Student: The target is a DUF234 domain-containing protein from Hyphomicrobiales, possibly just one domain of it: MCAIFAERVLVDKGFAVWLLSQTKFAAVAKSVDLLAEEQAKRPAKAWWRHWWCSVKDTGRQSETDILLVFKDGERRVALHIENKFSAPLVQYQADDYAPRARQMMKNKWVSYDDFETIIIAPKSYLLGNIAECKKFDRMISYERIGQHIPEYETVVRRNVK

The starting design is a 63-residue minibinder: QRWSEPALAGLLEDLFSEETQQLYREYKRRTGRGARAFYRDIAAGRIPVSPEDAAIARQFADA

The two are predicted to dock like this:
Amino acid sequence: MCAIFAERVLVDKGFAVWLLSQTKFAAVAKSVDLLAEEQAKRPAKAWWRHWWCSVKDTGRQSETDILLVFKDGERRVALHIENKFSAPLVQYQADDYAPRARQMMKNKWVSYDDFETIIIAPKSYLLGNIAECKKFDRMISYERIGQHIPEYETVVRRNVK
Amino acid sequence: QRWSEPALAGLLEDLFSEETQQLYREYKRRTGRGARAFYRDIAAGRIPVSPEDAAIARQFADA
């Protein structure tokens, strides 16, 4: 699911614009460029993957599921995205997203000036886990993503009981 | 406190029924108030919605 999401952002400008329009970066959504080539230079398994790092404030090791960095002129903005289908958020997983995103602003591979943290999950998951999901800057349902990426609609439909 | 008005308004499409989304559009037009005020009015019982949507609104009334 993460790879499908990230590759769609890369190849479909309309989806990238729609995604950024859900965030505080809506005003620049049509003018940004995804920095996929710069992201690919990091020591990670894929350009959209994060690497395992220690969060300075807590000492905990964690990672972002999907990192997307965009450039608008000289300004860079990042989306740190958690992808949850059904597995529970482990203790501190939601809490660590913002501190990790802030710590990475000056990383040596692909720096950025501002960010938002996002959880993407089925509507039922968001509703069942509101207390933890509220720790992210944005919640976006699989049902809405599925309007753009059919695989997200398919997984929700197959898991309806 | 933490959630901005645009973020709270965005939840209507992701978490709430179409009926409640329509009520918010009318509420905003009629009163000029935003999503936080709308959720607080639902939580206080001033705006009747489904029990499911009321439970959601209670989660965000003071978020």

All structures and binding outcomes here are computed, not measured.

Is tyrosine in place of Gly10, in the binder's first helix, likely to make it stickier? The starting design has no reliable pose, so glycine has no contacts to go by.

Tutor: No, likely less sticky. The mutant finds no dependable pose either, so contacts cannot explain the drop. The starting design remains our reference.

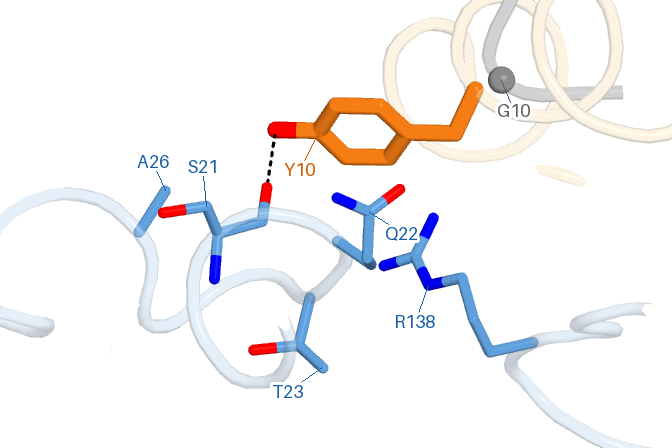
Tyrosine in place of Gly10 near target Thr23 and Arg138, with the old residue gray, the new one orange and the target's residues blue. Here and below, any dashes link polar atoms that lie close in one sampled model; the text follows the consensus of the predictions, so the two can differ.

Student: Does histidine in place of neighbouring Leu11, also without defined contacts, improve predicted recognition?

Tutor: Yes, predicted recognition improves, and a definite pose emerges. His11 rests against target Arg138 and Met139, hydrogen bonding to Arg138 and the backbone of Met139. Its polar ring probably anchors the helix to this strand as leucine cannot. This becomes the reference.

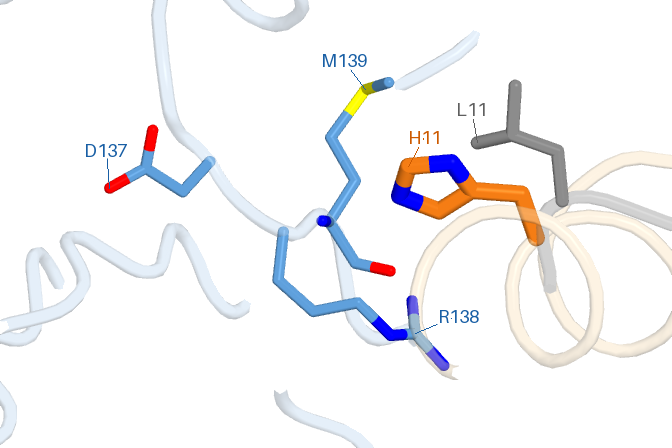
Histidine in place of Leu11, beside target Asp137, Arg138 and Met139.

Student: Binder Asp14 forms salt bridges with target Arg138 and Arg144, lies against Ile140, and hydrogen bonds to Ser141. Is the design with glycine in place of Asp14 predicted to bind better?

Tutor: No, predicted far worse, with no trustworthy pose. Glycine removes the carboxylate that links both arginines, and may also loosen the helix.

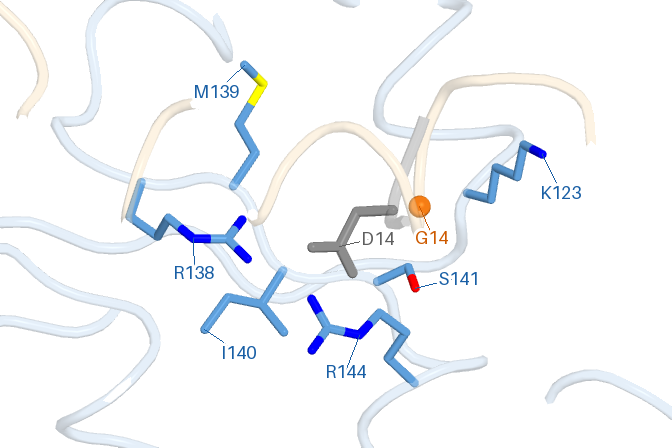
Glycine in place of Asp14, laid onto the earlier design's pose, with target Arg138, Ser141 and Arg144.

Student: Binder Glu13 pairs with target Arg144, and Phe60, in the fourth helix, leans on target Met139. With lysine in place of Glu13 and tryptophan in place of Phe60, is modelled binding more or less avid?

Tutor: Far less avid in the model, and the pose becomes uncertain. Lysine may repel Arg144 and tryptophan may crowd Met139, but their effects cannot be separated.

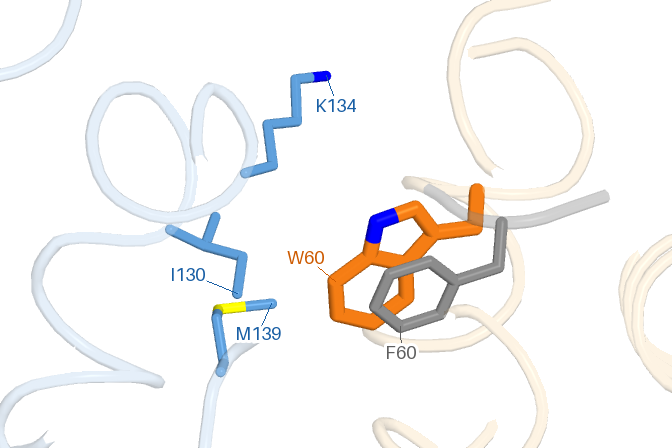
Tryptophan in place of Phe60, near target Ile130, Lys134 and Met139.

Student: Take leucine in place of His11, our link to target Arg138 and Met139, with arginine in place of Gln21, which makes no lasting contact from the second helix. Is predicted affinity gained or lost?

Tutor: Predicted affinity is lost. Leu11 only grazes Met139, and Arg21 stays unengaged. Binder Trp3 and Gln59 gain hydrogen bonds to target Lys134, while contacts with target Thr23, Lys24 and Asp137 go. Losing histidine's bonds is a plausible cause, though this pair cannot establish it.

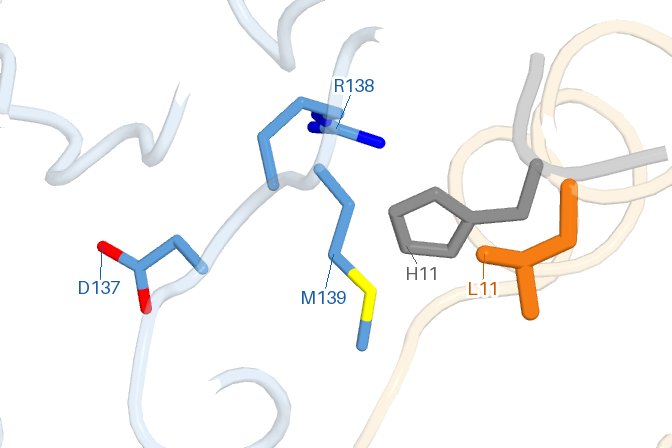
Leucine in place of His11, beside target Arg138 and Met139.

Student: Ile56, in the binder's fourth helix, touches target Leu127. Give me a call on lysine in place of Ile56: keep, cut or indifferent?

Tutor: Cut; predicted binding worsens sharply, with no convincing pose. A charged side chain probably suits this hydrophobic contact poorly.

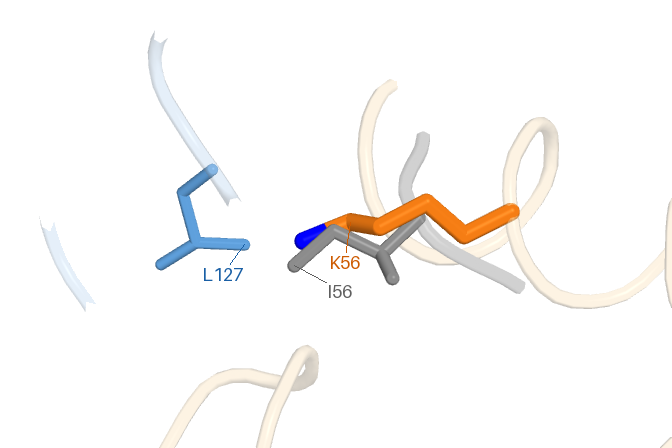
Lysine in place of Ile56, near target Leu127.

Student: Phe16, in a binder loop, hydrogen bonds through its backbone to target Lys123. Is arginine in place of Phe16 likely to be stickier?

Tutor: No, likely much less sticky, and without a settled pose. Arginine could make the same backbone bond, so that contact does not explain it. Perhaps Lys123 repels it, or the ring supports the binder's fold.

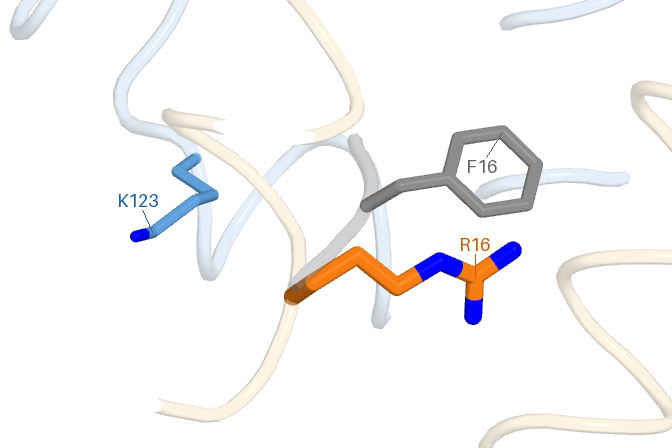
Arginine in place of Phe16, near target Lys123.

Student: In the binder's opening loop, Arg2 brushes target Lys134, Lys135 and Asp137, while Trp3 lies against Lys134 and Asp137. Do methionine in place of Arg2 and aspartate in place of Trp3 improve predicted recognition?

Tutor: No, predicted recognition worsens greatly, and no pose is reliable. Together they remove a broad ring and turn the loop's charge negative beside Asp137. Either change could be responsible.

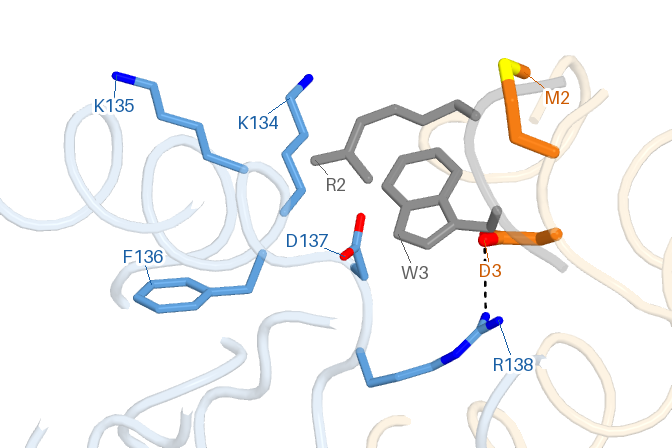
Methionine in place of Arg2 and aspartate in place of Trp3, near target Lys134, Lys135 and Asp137.

Student: Binder Ile56 meets target Leu127, and terminal Ala63 has no regular partner. Is the design with valine in place of Ile56 and glutamine in place of Ala63 predicted to be the better binder?

Tutor: Yes, predicted better, so both mutations enter the reference. Val56 keeps the hydrophobic contact with Leu127, Gln63 stays free, and binder Pro6 leaves target Ala26. These contacts explain neither the gain nor which mutation supplies it.

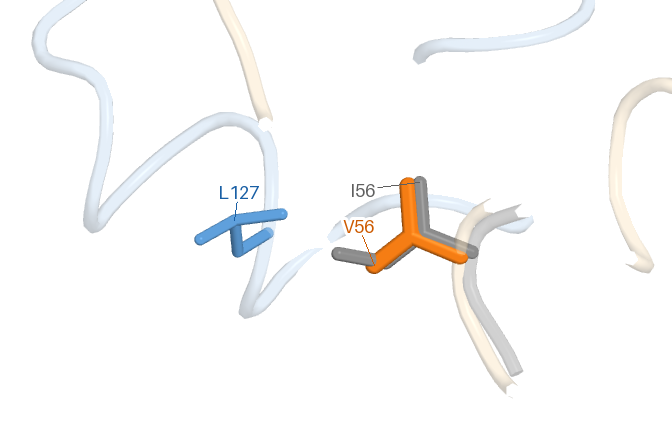
Valine in place of Ile56, beside target Leu127.

Student: What about threonine in place of Asp14, which ties together target Arg138, Ser141 and Arg144: more or less avid in the model?

Tutor: Far less avid in the model, with no credible pose. Threonine can hydrogen bond but, like glycine, has no charge, suggesting that the paired arginines need a carboxylate.

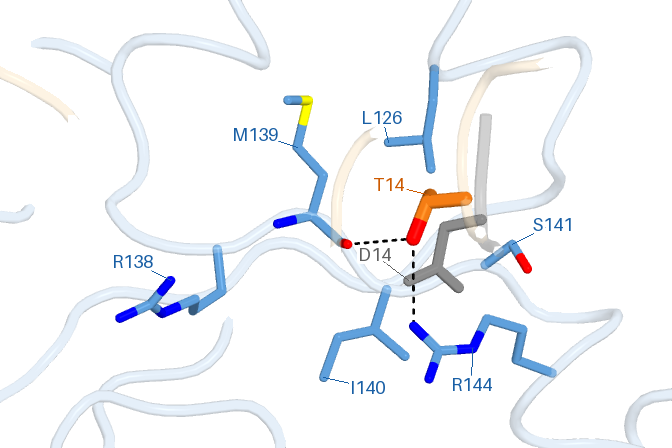
Threonine in place of Asp14, near target Arg138, Ser141 and Arg144.

Student: In the binder's first helix, Pro6 touches target Thr23, and Leu15 nestles among target Leu126, Leu127 and Met139. Do glycine in place of Pro6 and methionine in place of Leu15 raise or lower predicted affinity?

Tutor: Predicted affinity falls steeply, and the pose is unresolved. Both substitutes are more flexible, which might weaken the fit, but neither can be blamed alone.

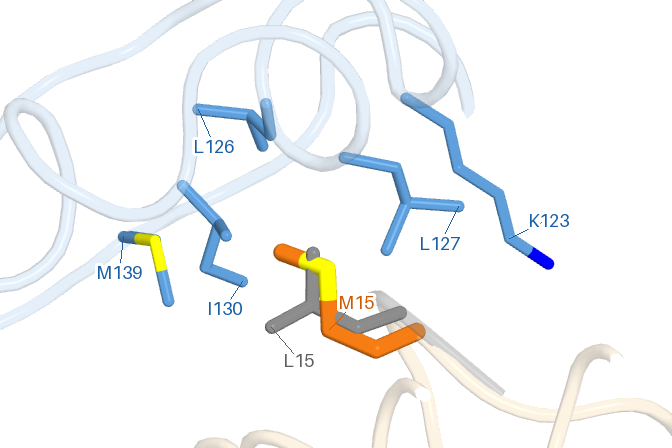
Methionine in place of Leu15, near target Leu126, Leu127 and Met139.

Student: In the current reference, Arg2 hydrogen bonds to the backbone of target Lys134, Lys135 and Phe136, and forms a salt bridge with Asp137. Keep or cut tryptophan in place of Arg2?

Tutor: Cut; predicted binding is much worse. Trp2 holds no steady contact, although binder Gly10 gains a backbone hydrogen bond to target Arg138. Tryptophan presumably cannot replace arginine's charge and multiple hydrogen-bond donors.

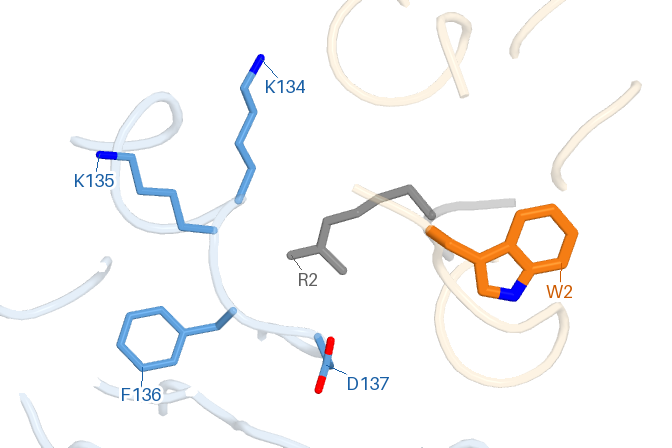
Tryptophan in place of Arg2, near target Lys134, Lys135, Phe136 and Asp137.

Student: Gln59, in the binder's fourth helix, touches target Ile130 and hydrogen bonds to Lys134. Is tyrosine in place of Gln59, with phenylalanine in place of Arg2 and its polar network, likely to be stickier?

Tutor: No, likely far less sticky, with no clear pose. Losing arginine could suffice, judging by tryptophan there, so tyrosine's own effect is unknown.

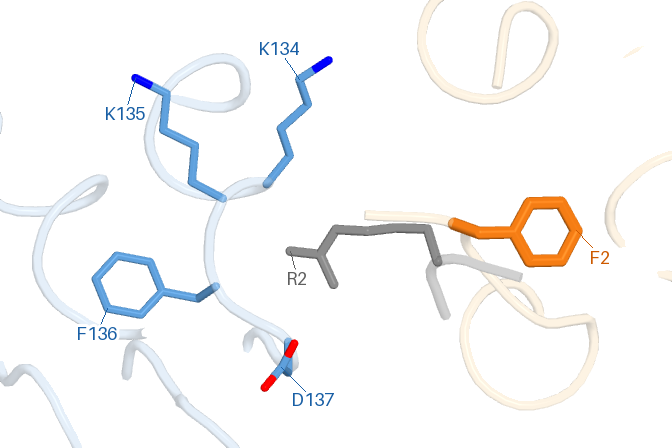
Phenylalanine in place of Arg2, near target Lys134, Lys135, Phe136 and Asp137.

Student: His11 still bonds to target Arg138 and Met139. Does leucine in place of His11, on its own, improve predicted recognition?

Tutor: No, predicted recognition worsens greatly, and the pose is no longer dependable. This isolates position 11 and suggests that hydrophobic bulk cannot substitute for its hydrogen bonds.

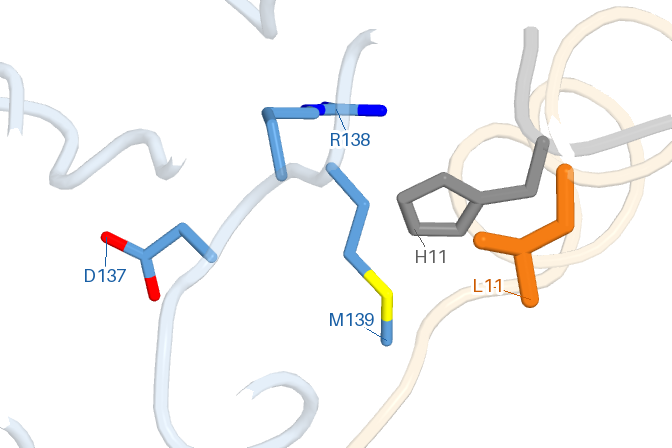
Leucine in place of His11, near target Asp137, Arg138 and Met139.

Student: Is isoleucine in place of Gln59, which contacts target Ile130 and bonds to Lys134, predicted to give the better binder?

Tutor: Yes, predicted far better, and it joins the reference. Ile59 gives up the hydrogen bond and settles against Ile130 and Lys134. Binder Pro6 regains target Ala26, while Val56 leaves target Leu127. Ile130 and lysine's hydrocarbon stem probably reward nonpolar packing more than an exposed hydrogen bond.

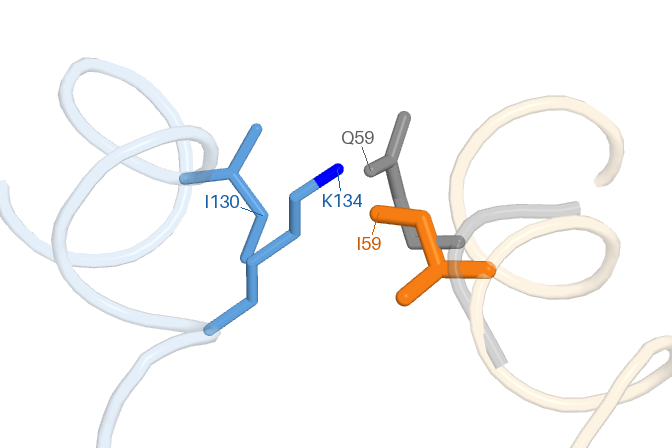
Isoleucine in place of Gln59, beside target Ile130 and Lys134.

Student: Binder Glu13 lies along target Arg144 in a salt bridge. Is modelled binding more or less avid with histidine in place of Glu13?

Tutor: Far less avid in the model, and no firm pose remains. Histidine is mostly neutral, so the missing negative charge is the likely cost, consistent with the earlier lysine design.

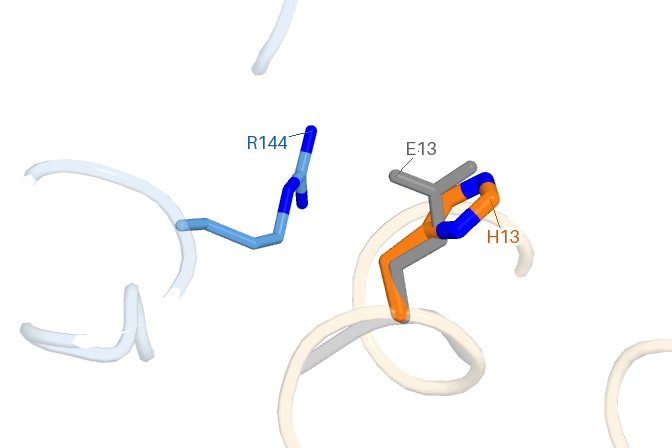
Histidine in place of Glu13, near target Arg144.

Student: With Ile59 present, does leucine in place of His11, still bonded to target Arg138 and Met139, gain or lose predicted affinity?

Tutor: It loses a great deal of predicted affinity. Leu11 scarcely reaches Met139. Binder Phe60 picks up target Ile130, but Arg2 loses its bonds to target Phe136 and Asp137, and Trp3 also leaves Asp137. Histidine may therefore help position the opening loop too.

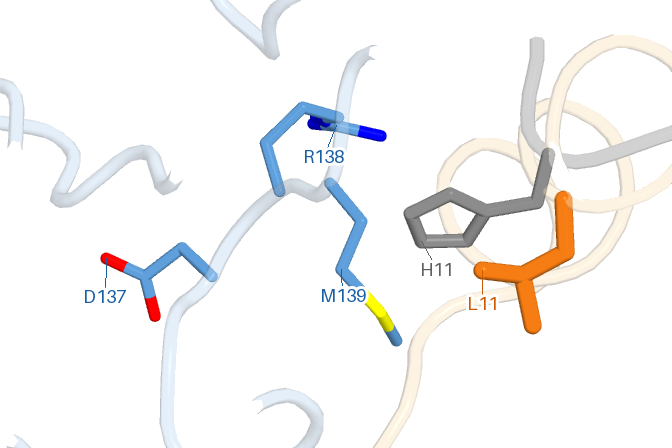
Leucine in place of His11, with target Asp137, Arg138 and Met139.

Student: Binder Glu13 pairs with target Arg144, and Ile59 rests on target Ile130 and Lys134. Keep or cut tyrosine in place of Glu13 with proline in place of Ile59?

Tutor: Cut; predicted binding drops heavily, leaving no reliable pose. Tyrosine cannot form the salt bridge and proline may disrupt the fourth helix, though their shares are unknown.

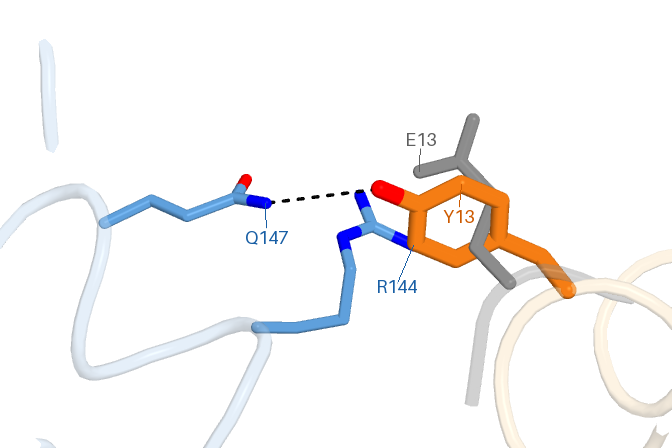
Tyrosine in place of Glu13, near target Arg144 and Gln147.

Student: Which design comes out best overall?

Tutor: The one carrying His11, Val56, Ile59 and Gln63, which has a confident modelled interface and is predicted to bind far better than the start: QRWSEPALAGHLEDLFSEETQQLYREYKRRTGRGARAFYRDIAAGRIPVSPEDAAVARIFADQ

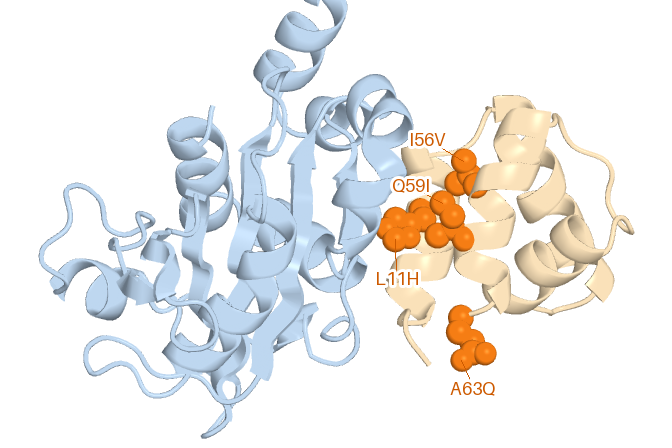
The whole final complex, with the target pale blue, the binder pale orange and side chains that differ from the start as orange spheres.

Student: What does this target want from a binder?

Tutor: The predictions favor a polar core on the first helix: histidine at 11 to hydrogen bond with target Arg138 and Met139, aspartate at 14 for Arg138, Ser141 and Arg144, and glutamate at 13 for Arg144. They also favor arginine at 2, facing target Asp137 and the preceding backbone.

Alongside these, they favor nonpolar packing, most clearly isoleucine at 59 against target Ile130 and Lys134. Binder Trp3, Leu15 and Phe60 gather around target Met139, and Pro6 meets target Thr23 and Ala26, but these four were only changed in pairs with other mutations, so their individual importance is less certain.

The predictions argue against removing the negative charges at 13 and 14, putting leucine at 11 or an aromatic ring at 2, and replacing the hydrophobic side chains at 16 or 56 with positive ones.